Client: The target is the omega subunit of DNA-directed RNA polymerase from Pseudomonadota: MARVTVEDCLDNLENRFELVMVASKRARQLAVGGKDAKVEWENDKPTVVALREISAGLIDRSVLEDAEEF

The starting nanobody, numbered sequentially like the target, is: QVQLVESGGGLVQAGGSLRLSCTASGYSLSIFNMAWYRQAPGKERELVAAIGRTGVAVYADSVKGRFTISRDNTKNTVSLQMDSLKPEDTAVYYCNARLFIRGYWRPEEFWGQGTQVTVSS

Here is the predicted structure of the unmutated complex.
Amino acid sequence: MARVTVEDCLDNLENRFELVMVASKRARQLAVGGKDAKVEWENDKPTVVALREISAGLIDRSVLEDAEEF
Amino acid sequence: QVQLVESGGGLVQAGGSLRLSCTASGYSLSIFNMAWYRQAPGKERELVAAIGRTGVAVYADSVKGRFTISRDNTKNTVSLQMDSLKPEDTAVYYCNARLFIRGYWRPEEFWGQGTQVTVSS
């Protein structure tokens, strides 16, 4: 992930544990949950797209409240 | 209360350029994740570009390569440079700020009143 760092993401979340939870949930939403990405895909995997969304402040811990994905 | 003020909108011919600016009264913009959204008549508001506190910028596909979001913390501004404008870019453009606060479940979110951009053919 050369274009976004863990530190970029942690600026918008409480800690590394939360980052794993939020990024994982968001990546599933993108991959199989039928949610549209808020950013261009740029041939990135869902986890990288999720990290870019988090680092830009578009996705936060509240994603954990979303209904279960398929 | 954070009040966001947009400027730089107006009428321009297709192929032209505009530069939108956003600032906040009484607050440093460096504490916010910033974004520009737009809403055309009869359409839903959509993300145009966003820039995180550390400078990571992202763009909607429809504006990729034509628009550039930037922040200047010394001037306390976030800007959207819009080049190669098309009639379909006509919309009200809104500045958006999101404040992450540790211990809060959701960030606080603030919106400007919007500035009209009209691109004539």
């Amino acid at each position: 992930m050369a274009r976004v760092t863990v530190e970029d993401c942690l600026d918008n979340l409480e800690n590394r544990f939360e980052l794993v939870m939020v990024a994982s949930k968001r990546a599933r939403q993108l991959a199989v949950g039928g949610k549209d990405a808020k950013v261009e895909w740029e041939n990135d995997k869902p986890t990288v797209v999720a990290l870019r969304e988090i680092s830009a402040g578009l996705i936060d811990r509240s994603v954990l409240e979303d209904a279960e994905e398929f | 209360q954070v009040q966001l003020v947009e400027s730089g909108g107006g009428l321009v011919q297709a192929g032209g350029s505009l530069r939108l600016s956003c600032t906040a009264s009484g607050y440093s913009l460096s504490i916010f994740n910033m974004a520009w959204y737009r809403q055309a008549p009869g359409k839903e508001r959509e993300l145009v570009a966003a820039i995180g506190r550390t400078g990571v910028a992202v763009y909607a596909d429809s504006v990729k390569g034509r628009f550039t979001i930037s922040r200047d913390n010394t001037k306390n501004t976030v800007s959207l440079q819009m080049d190669s404008l098309k009639p379909e870019d006509t919309a009200v453009y809104y500045c958006n700020a999101r404040l992450f606060i540790r211990g809060y479940w959701r960030p606080e979110e603030f919106w400007g009143q919007g500035t009209q951009v009209t691109v004539s053919s």

Consultant: Every structure and outcome here comes from computation, with nothing measured in an assay.

Client: Does the mutant with leucine in place of Pro107, in the binder's CDR3, gain or lose affinity? The parent has no reliable pose to show what the proline touches.

Consultant: It is predicted to lose affinity. The mutant has no reliable pose either, so contacts cannot explain why.

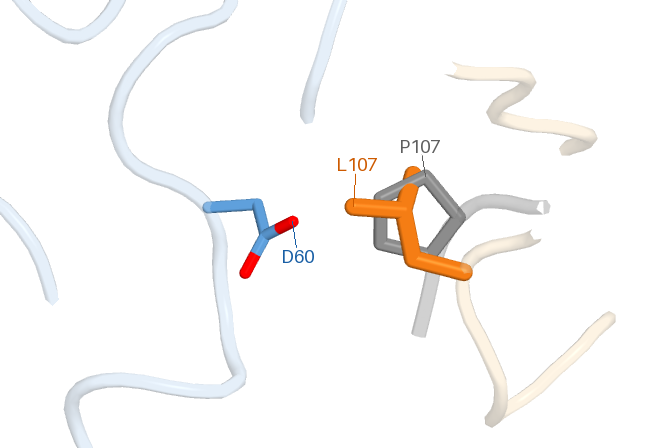
Leucine (orange) in place of Pro107 (gray), with the target's Asp60 (blue). Here and below, any dashes link polar atoms that lie close in one sampled model; the text counts only contacts that most of the models share.

Client: What do glutamine in place of Asn33, in CDR1, and histidine in place of Tyr104, in CDR3, do to affinity? Neither original residue has a known partner.

Consultant: Together they lower predicted affinity. The binder's placement stays uncertain, leaving no structural explanation, and the starting design remains the parent.

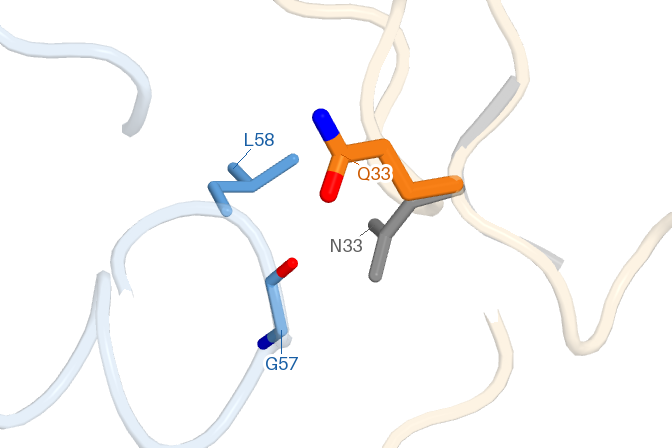
Glutamine in place of Asn33, with the target's Gly57 and Leu58 and the old binder laid onto the new pose.

Client: Would arginine in place of Thr54, a CDR2 residue with no established contacts, hurt binding?

Consultant: No, it is predicted to help greatly, and this mutant becomes the parent. A clear pose appears, with Arg54 lying against the target's Glu7, Asp8 and Asp11, hydrogen bonding to the Glu7 backbone and forming a salt bridge with Asp11. A long, positive side chain probably anchors the binder on this acidic helix.

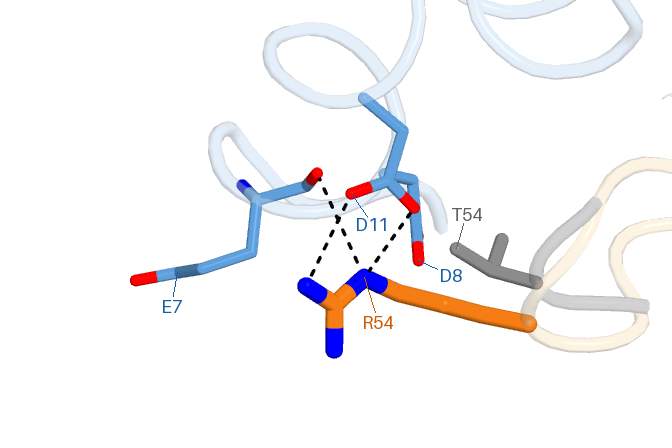
Arginine in place of Thr54, with the target's Glu7, Asp8 and Asp11.

Client: Are asparagine in place of Arg53 and tyrosine in place of Trp105 likely to make it stickier? Arg53 rests on the target's Asp11, while Trp105 lies against its Arg61 and Glu65, hydrogen bonding to the latter.

Consultant: No, it is expected to be less sticky. Tyr105 keeps those contacts and Asn53 hydrogen bonds to Asp11, but the binder's Arg54 stops nestling against that aspartate. Losing a positive charge near the acidic helix may be the cost, though neither replacement is isolated.

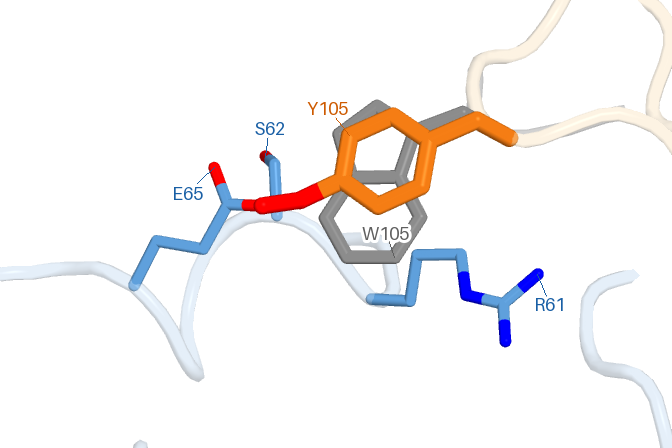
Tyrosine in place of Trp105, with the target's Arg61, Ser62 and Glu65.

Client: Do tryptophan in place of Tyr59 and threonine in place of Phe100 improve binding? Tyr59, in CDR2, shares a backbone-to-backbone hydrogen bond with the target's Glu40, and Phe100, in CDR3, covers its Asn12, Leu13 and Glu14.

Consultant: No, the prediction is a large regression, with no dependable pose. Threonine may be too small to cover the same surface, but the tryptophan could also be responsible.

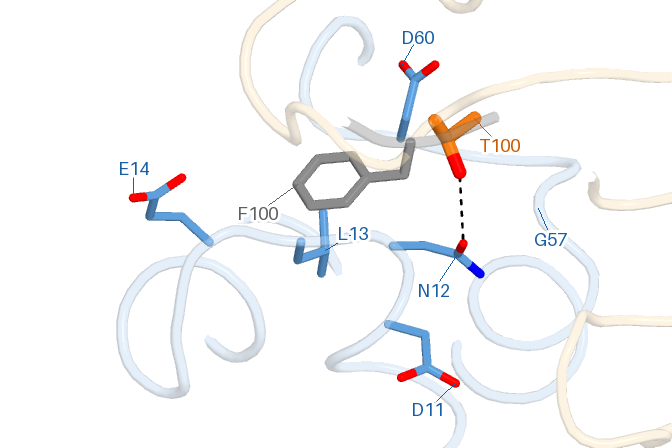
Threonine in place of Phe100, with target residues including Asn12, Leu13 and Glu14.

Client: Could threonine in place of Arg54, with valine in place of Glu108, boost binding? Arg54 holds the target's acidic helix, while Glu108 has no lasting contact.

Consultant: No, they are predicted to reduce it sharply, and the pose becomes uncertain. Giving up the arginine's salt bridge and hydrogen bond is the probable cause, although valine may contribute.

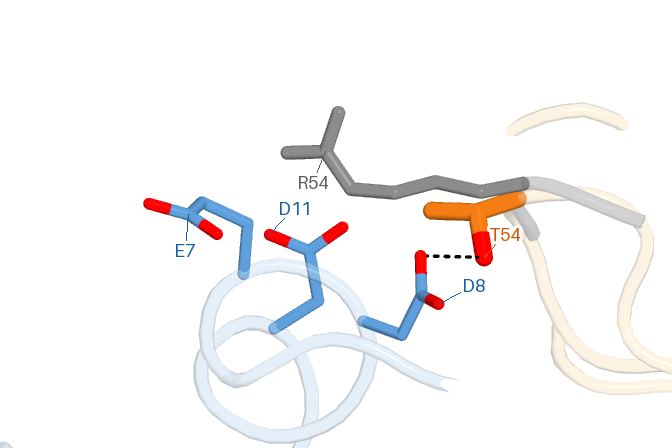
Threonine in place of Arg54, with the target's Glu7, Asp8 and Asp11.

Client: Tell me whether lysine in place of Arg54, at the target's Glu7, Asp8 and Asp11, gains or loses affinity.

Consultant: It loses modelled affinity. Lysine keeps the salt bridge to Asp11, but neither the hydrogen bond to the Glu7 backbone nor the close fit. Charge alone seems insufficient: arginine's flat guanidinium group offers more surface and more hydrogen bond donors.

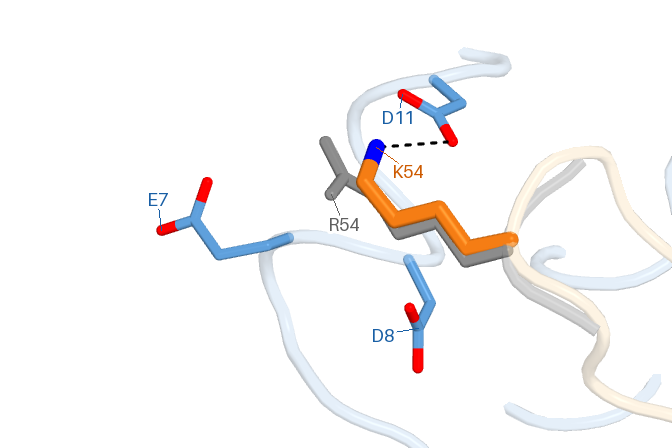
Lysine in place of Arg54, with the target's Glu7, Asp8 and Asp11.

Client: What do valine in place of Ala50 and histidine in place of Arg106 do to affinity? Ala50, in CDR2, touches the target's Leu58, and Arg106, in CDR3, hydrogen bonds to its Ser62 and forms a salt bridge with its Glu65.

Consultant: They lower predicted affinity steeply, leaving no trustworthy pose. Valine may crowd Leu58, and the shorter, mostly neutral histidine may forfeit the salt bridge. Either could account for it.

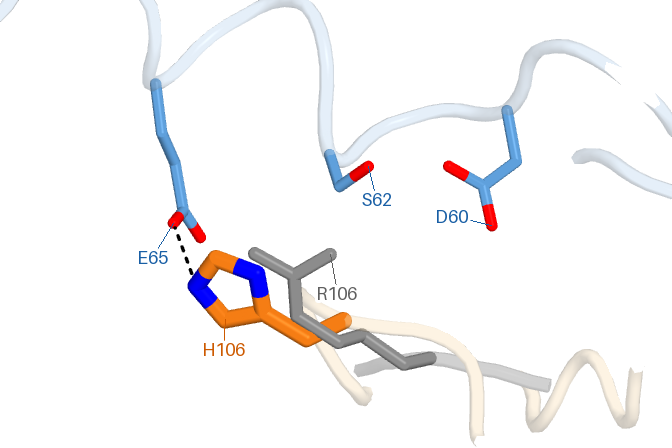
Histidine in place of Arg106, with the target's Asp60, Ser62 and Glu65.

Client: Would histidine in place of Arg54, the residue gripping the target's Glu7, Asp8 and Asp11, hurt binding?

Consultant: Yes, it's predicted to hurt. Histidine manages only a hydrogen bond to Asp11, and the binder's Val56 loses touch with the target's Ser55. It probably lacks both the reach and the steady charge of arginine.

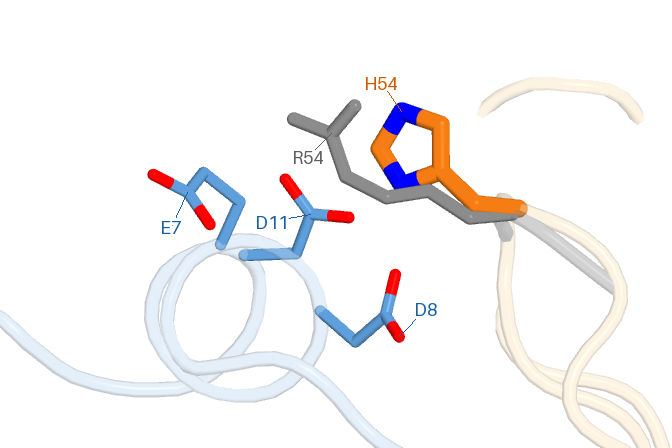
Histidine in place of Arg54, with the target's Glu7, Asp8 and Asp11.

Client: Is glutamine in place of Tyr59, whose backbone pairs with that of the target's Glu40, likely to make the binder stickier?

Consultant: Yes, it is modelled as stickier, and this becomes the parent. The backbone hydrogen bond persists and no new contact explains the gain. The aromatic ring appears dispensable here.

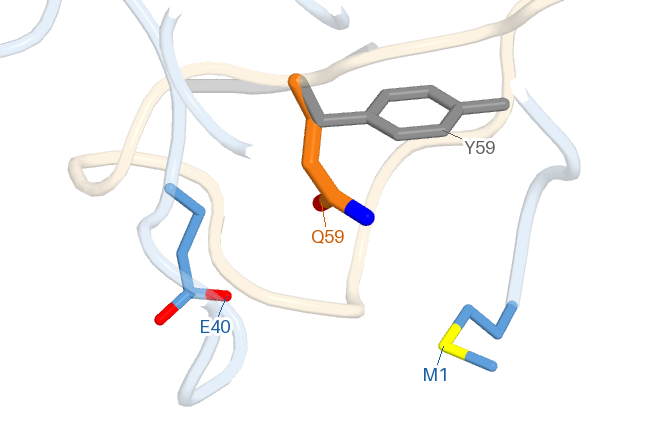
Glutamine in place of Tyr59, with the target's Met1 and Glu40.

Client: Does tryptophan in place of Tyr104, which hydrogen bonds through its backbone to the target's Arg61, represent an improvement?

Consultant: No, computed binding is about the same, so the parent stays. The backbone bond survives and the larger ring finds no new partner, which suggests that neither ring does much at the interface.

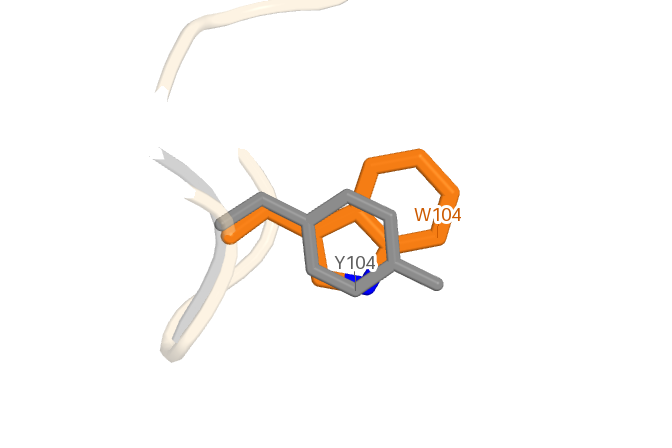
Tryptophan in place of Tyr104, with no target residue close enough to draw.

Client: Could lysine in place of Arg54 and lysine in place of Val56 strengthen binding? Arg54 anchors the target's acidic helix, and Val56 sits against its Asp8 and Ser55.

Consultant: No, they are expected to weaken it greatly, and no clear pose remains. Lysine at 54 alone cost less in an earlier parent, so the second lysine probably adds harm, perhaps by fitting poorly where the compact valine sat.

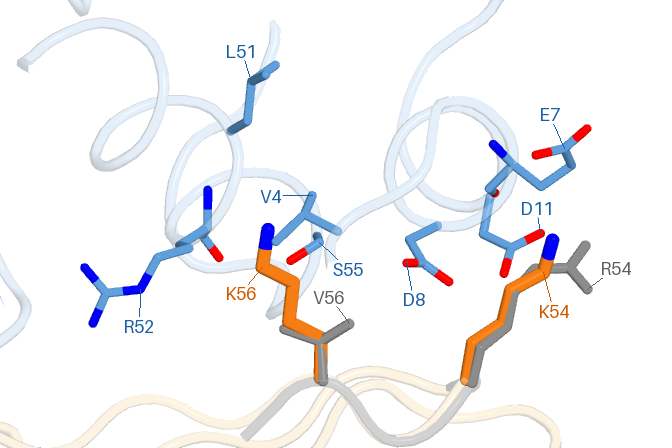
Lysines in place of Arg54 and Val56, laid onto the parent's pose, with target residues including Asp8, Asp11 and Ser55.

Client: Is affinity gained or lost with glutamine in place of Ala50 and valine in place of Ile101? Ala50 meets the target's Leu58, and Ile101, in CDR3, only grazes its Glu14.

Consultant: Much is lost, by prediction. Val101 still grazes Glu14, while Gln50 lies against the target's Lys38 and hydrogen bonds to it and to the Leu58 backbone. The binder shifts, gaining contacts through Arg54, Val56 and Val58, but its Asn33 leaves the target's Ala56 and its Leu47 leaves Lys38 and Leu58. The bulkier glutamine may pry the surfaces out of position, so new hydrogen bonds need not mean a better fit.

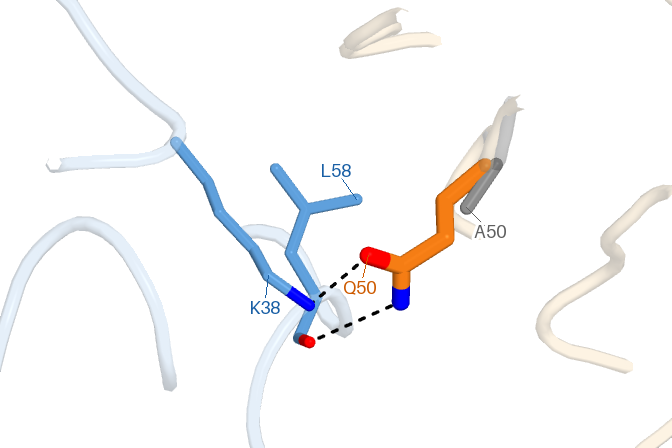
Glutamine in place of Ala50, with the target's Lys38 and Leu58 and the old binder laid onto the new pose.

Client: Tell me what valine in place of Gly52 and valine in place of Gln59 do to affinity. Gly52 brushes the target's Ser55 and Ala56, and Gln59 makes the backbone bond to its Glu40.

Consultant: They lower expected affinity severely, and the pose is no longer dependable. There may be no room for a side chain at 52, though the replacement at 59 could share the blame.

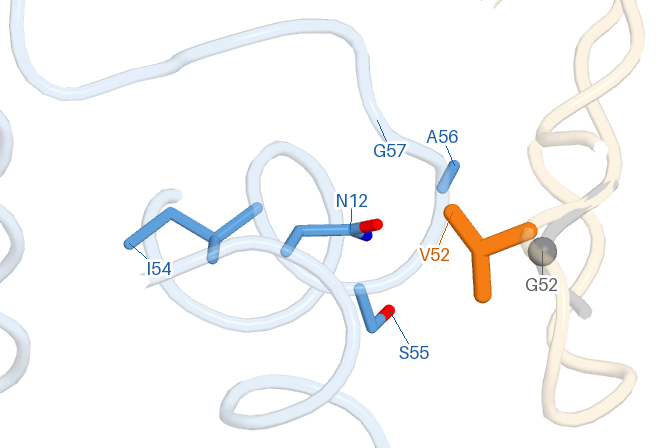
Valine in place of Gly52, laid onto the parent's pose, with target residues including Ser55, Ala56 and Gly57.

Client: Would isoleucine in place of Ala50, against the target's Leu58, hurt binding?

Consultant: Yes, it's predicted to hurt badly, with no reliable pose left. Although isoleucine suits leucine chemically, space seems to be the limit. That also fits the mutants carrying valine or glutamine here.

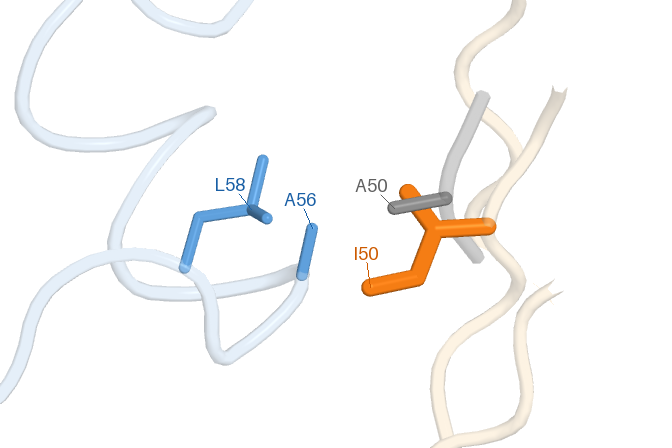
Isoleucine in place of Ala50, with the target's Ala56 and Leu58.

Client: Is tyrosine in place of Asn33 likely to make it stickier? Asn33 hydrogen bonds to the target's Asn12 and tucks against its Ala56 and Gly57.

Consultant: No, it is predicted to be far less sticky, and the binder's position becomes uncertain. The ring is probably too large for a spot where a short amide both fits and hydrogen bonds.

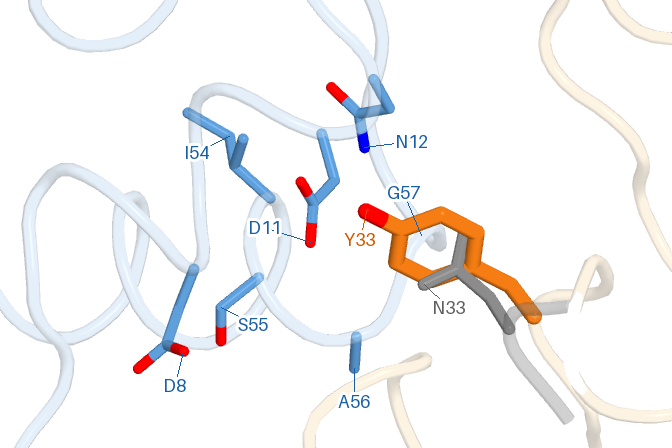
Tyrosine in place of Asn33, with target residues including Asn12, Ala56 and Gly57.

Client: Are leucine in place of Trp105 and aspartate in place of Glu109 an improvement? Trp105 lies across the target's Arg61, Ser62 and Glu65 and hydrogen bonds to Glu65, while Glu109 has no steady partner.

Consultant: Yes, a predicted improvement, and both pass into the parent. Leu105 only skims Arg61, and Asp109 still has no steady partner. The contacts don't explain the gain, and neither replacement can be credited alone.

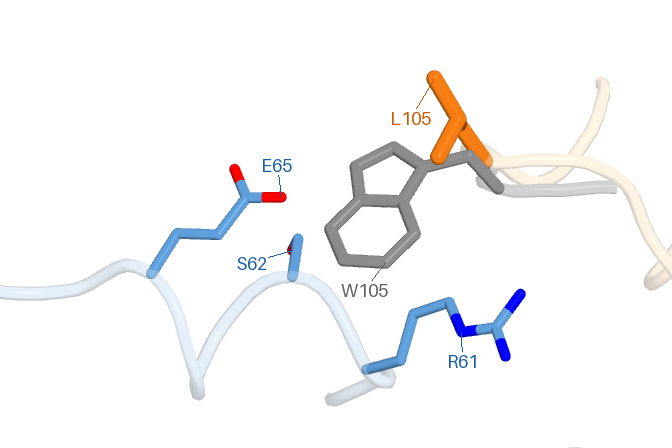
Leucine in place of Trp105, with the target's Arg61, Ser62 and Glu65.

Client: Could threonine in place of Arg54, on its own, boost binding? The arginine still engages the target's Glu7, Asp8 and Asp11.

Consultant: No, it is predicted to reduce binding greatly. Thr54 touches and hydrogen bonds to Asp8, and the binder's Arg102 gains a hydrogen bond to the target's Leu13 backbone. These apparently cannot make up for the lost bonds to Glu7 and Asp11.

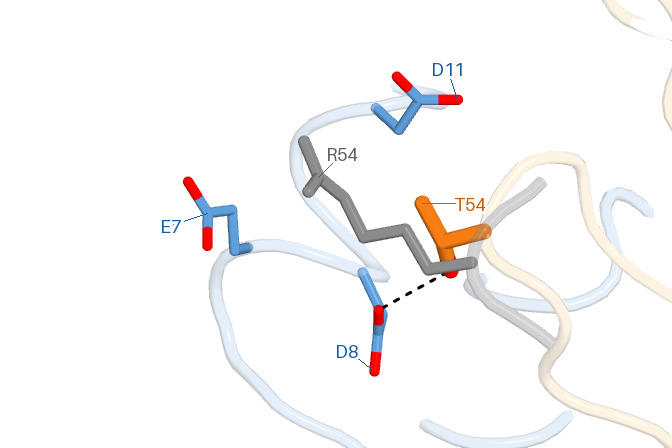
Threonine in place of Arg54, with the target's Glu7, Asp8 and Asp11.

Client: Does the mutant with arginine in place of Tyr104 and leucine in place of Pro107 gain or lose affinity? Tyr104 has its backbone bond to the target's Arg61, and Pro107 rests on its Asp60.

Consultant: It gains predicted affinity, and both are kept. Arg104 makes only glancing contact with the target's Glu14 and Arg61. Leu107 lies against Gly57 and Asp60 and hydrogen bonds through its backbone to Asp60, while the binder's Phe100 now reaches Asp11. Unlike proline, leucine has a backbone NH to donate, which may help. It was unfavorable in the starting design, so its effect may depend on an anchored pose or on the accompanying arginine.

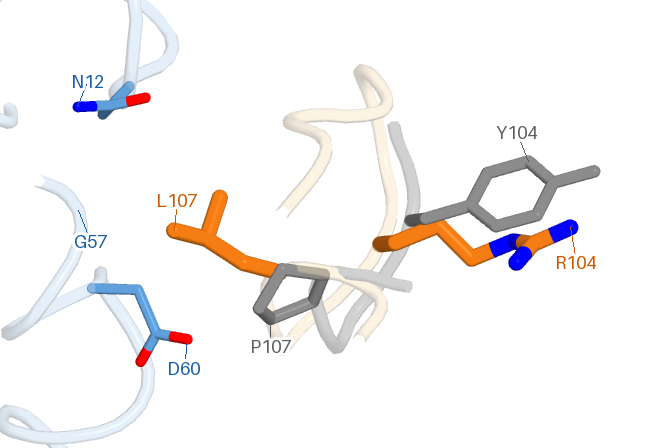
Arginine in place of Tyr104 and leucine in place of Pro107, with the target's Asn12, Gly57 and Asp60.

Client: Which design is best overall?

Consultant: That mutant, which is predicted to bind far better than the start and has a well-defined interface. It carries Arg54, Gln59, Arg104, Leu105, Leu107 and Asp109: QVQLVESGGGLVQAGGSLRLSCTASGYSLSIFNMAWYRQAPGKERELVAAIGRRGVAVQADSVKGRFTISRDNTKNTVSLQMDSLKPEDTAVYYCNARLFIRGRLRLEDFWGQGTQVTVSS

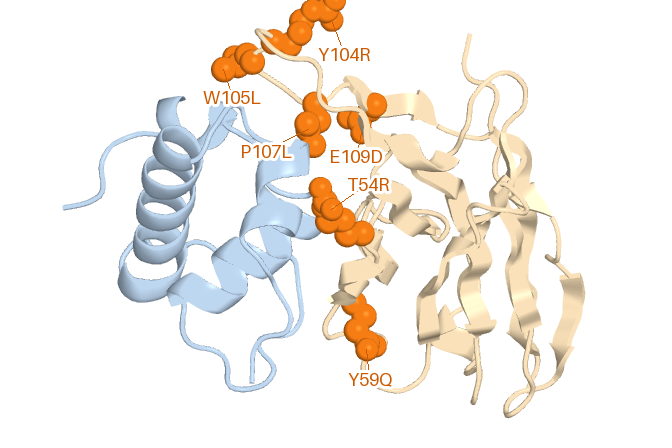
The final complex, with the target pale blue, the binder pale orange and the side chains that differ from the start as orange spheres.

Client: What does this target want from a binder?

Consultant: Above all, the predictions favor arginine at binder position 54, against the target's Glu7, Asp8 and Asp11. Lysine, histidine and threonine all fall short. In the final model, the binder's Arg53, Arg102 and framework Lys64 add salt bridges to the target's Asp11, Glu14 and Glu40, respectively.

Around the target's Ser55 to Leu58, they favor small binder residues: asparagine at 33, alanine at 50 and, less certainly, glycine at 52 and valine at 56. Glutamine is preferred to tyrosine at 59, whose backbone pairs with the target's Glu40. In CDR3, Phe100 covers the target's Asp11 to Glu14, Arg106 hydrogen bonds to Ser62, Leu105 settles against Ser62 and Glu65, and Leu107 meets Gly57 and Asp60, although the evidence for these four comes mostly from paired replacements.

The predictions argue against replacing Arg54, adding bulk at 33 or 50, or assuming that extra contacts mean tighter binding.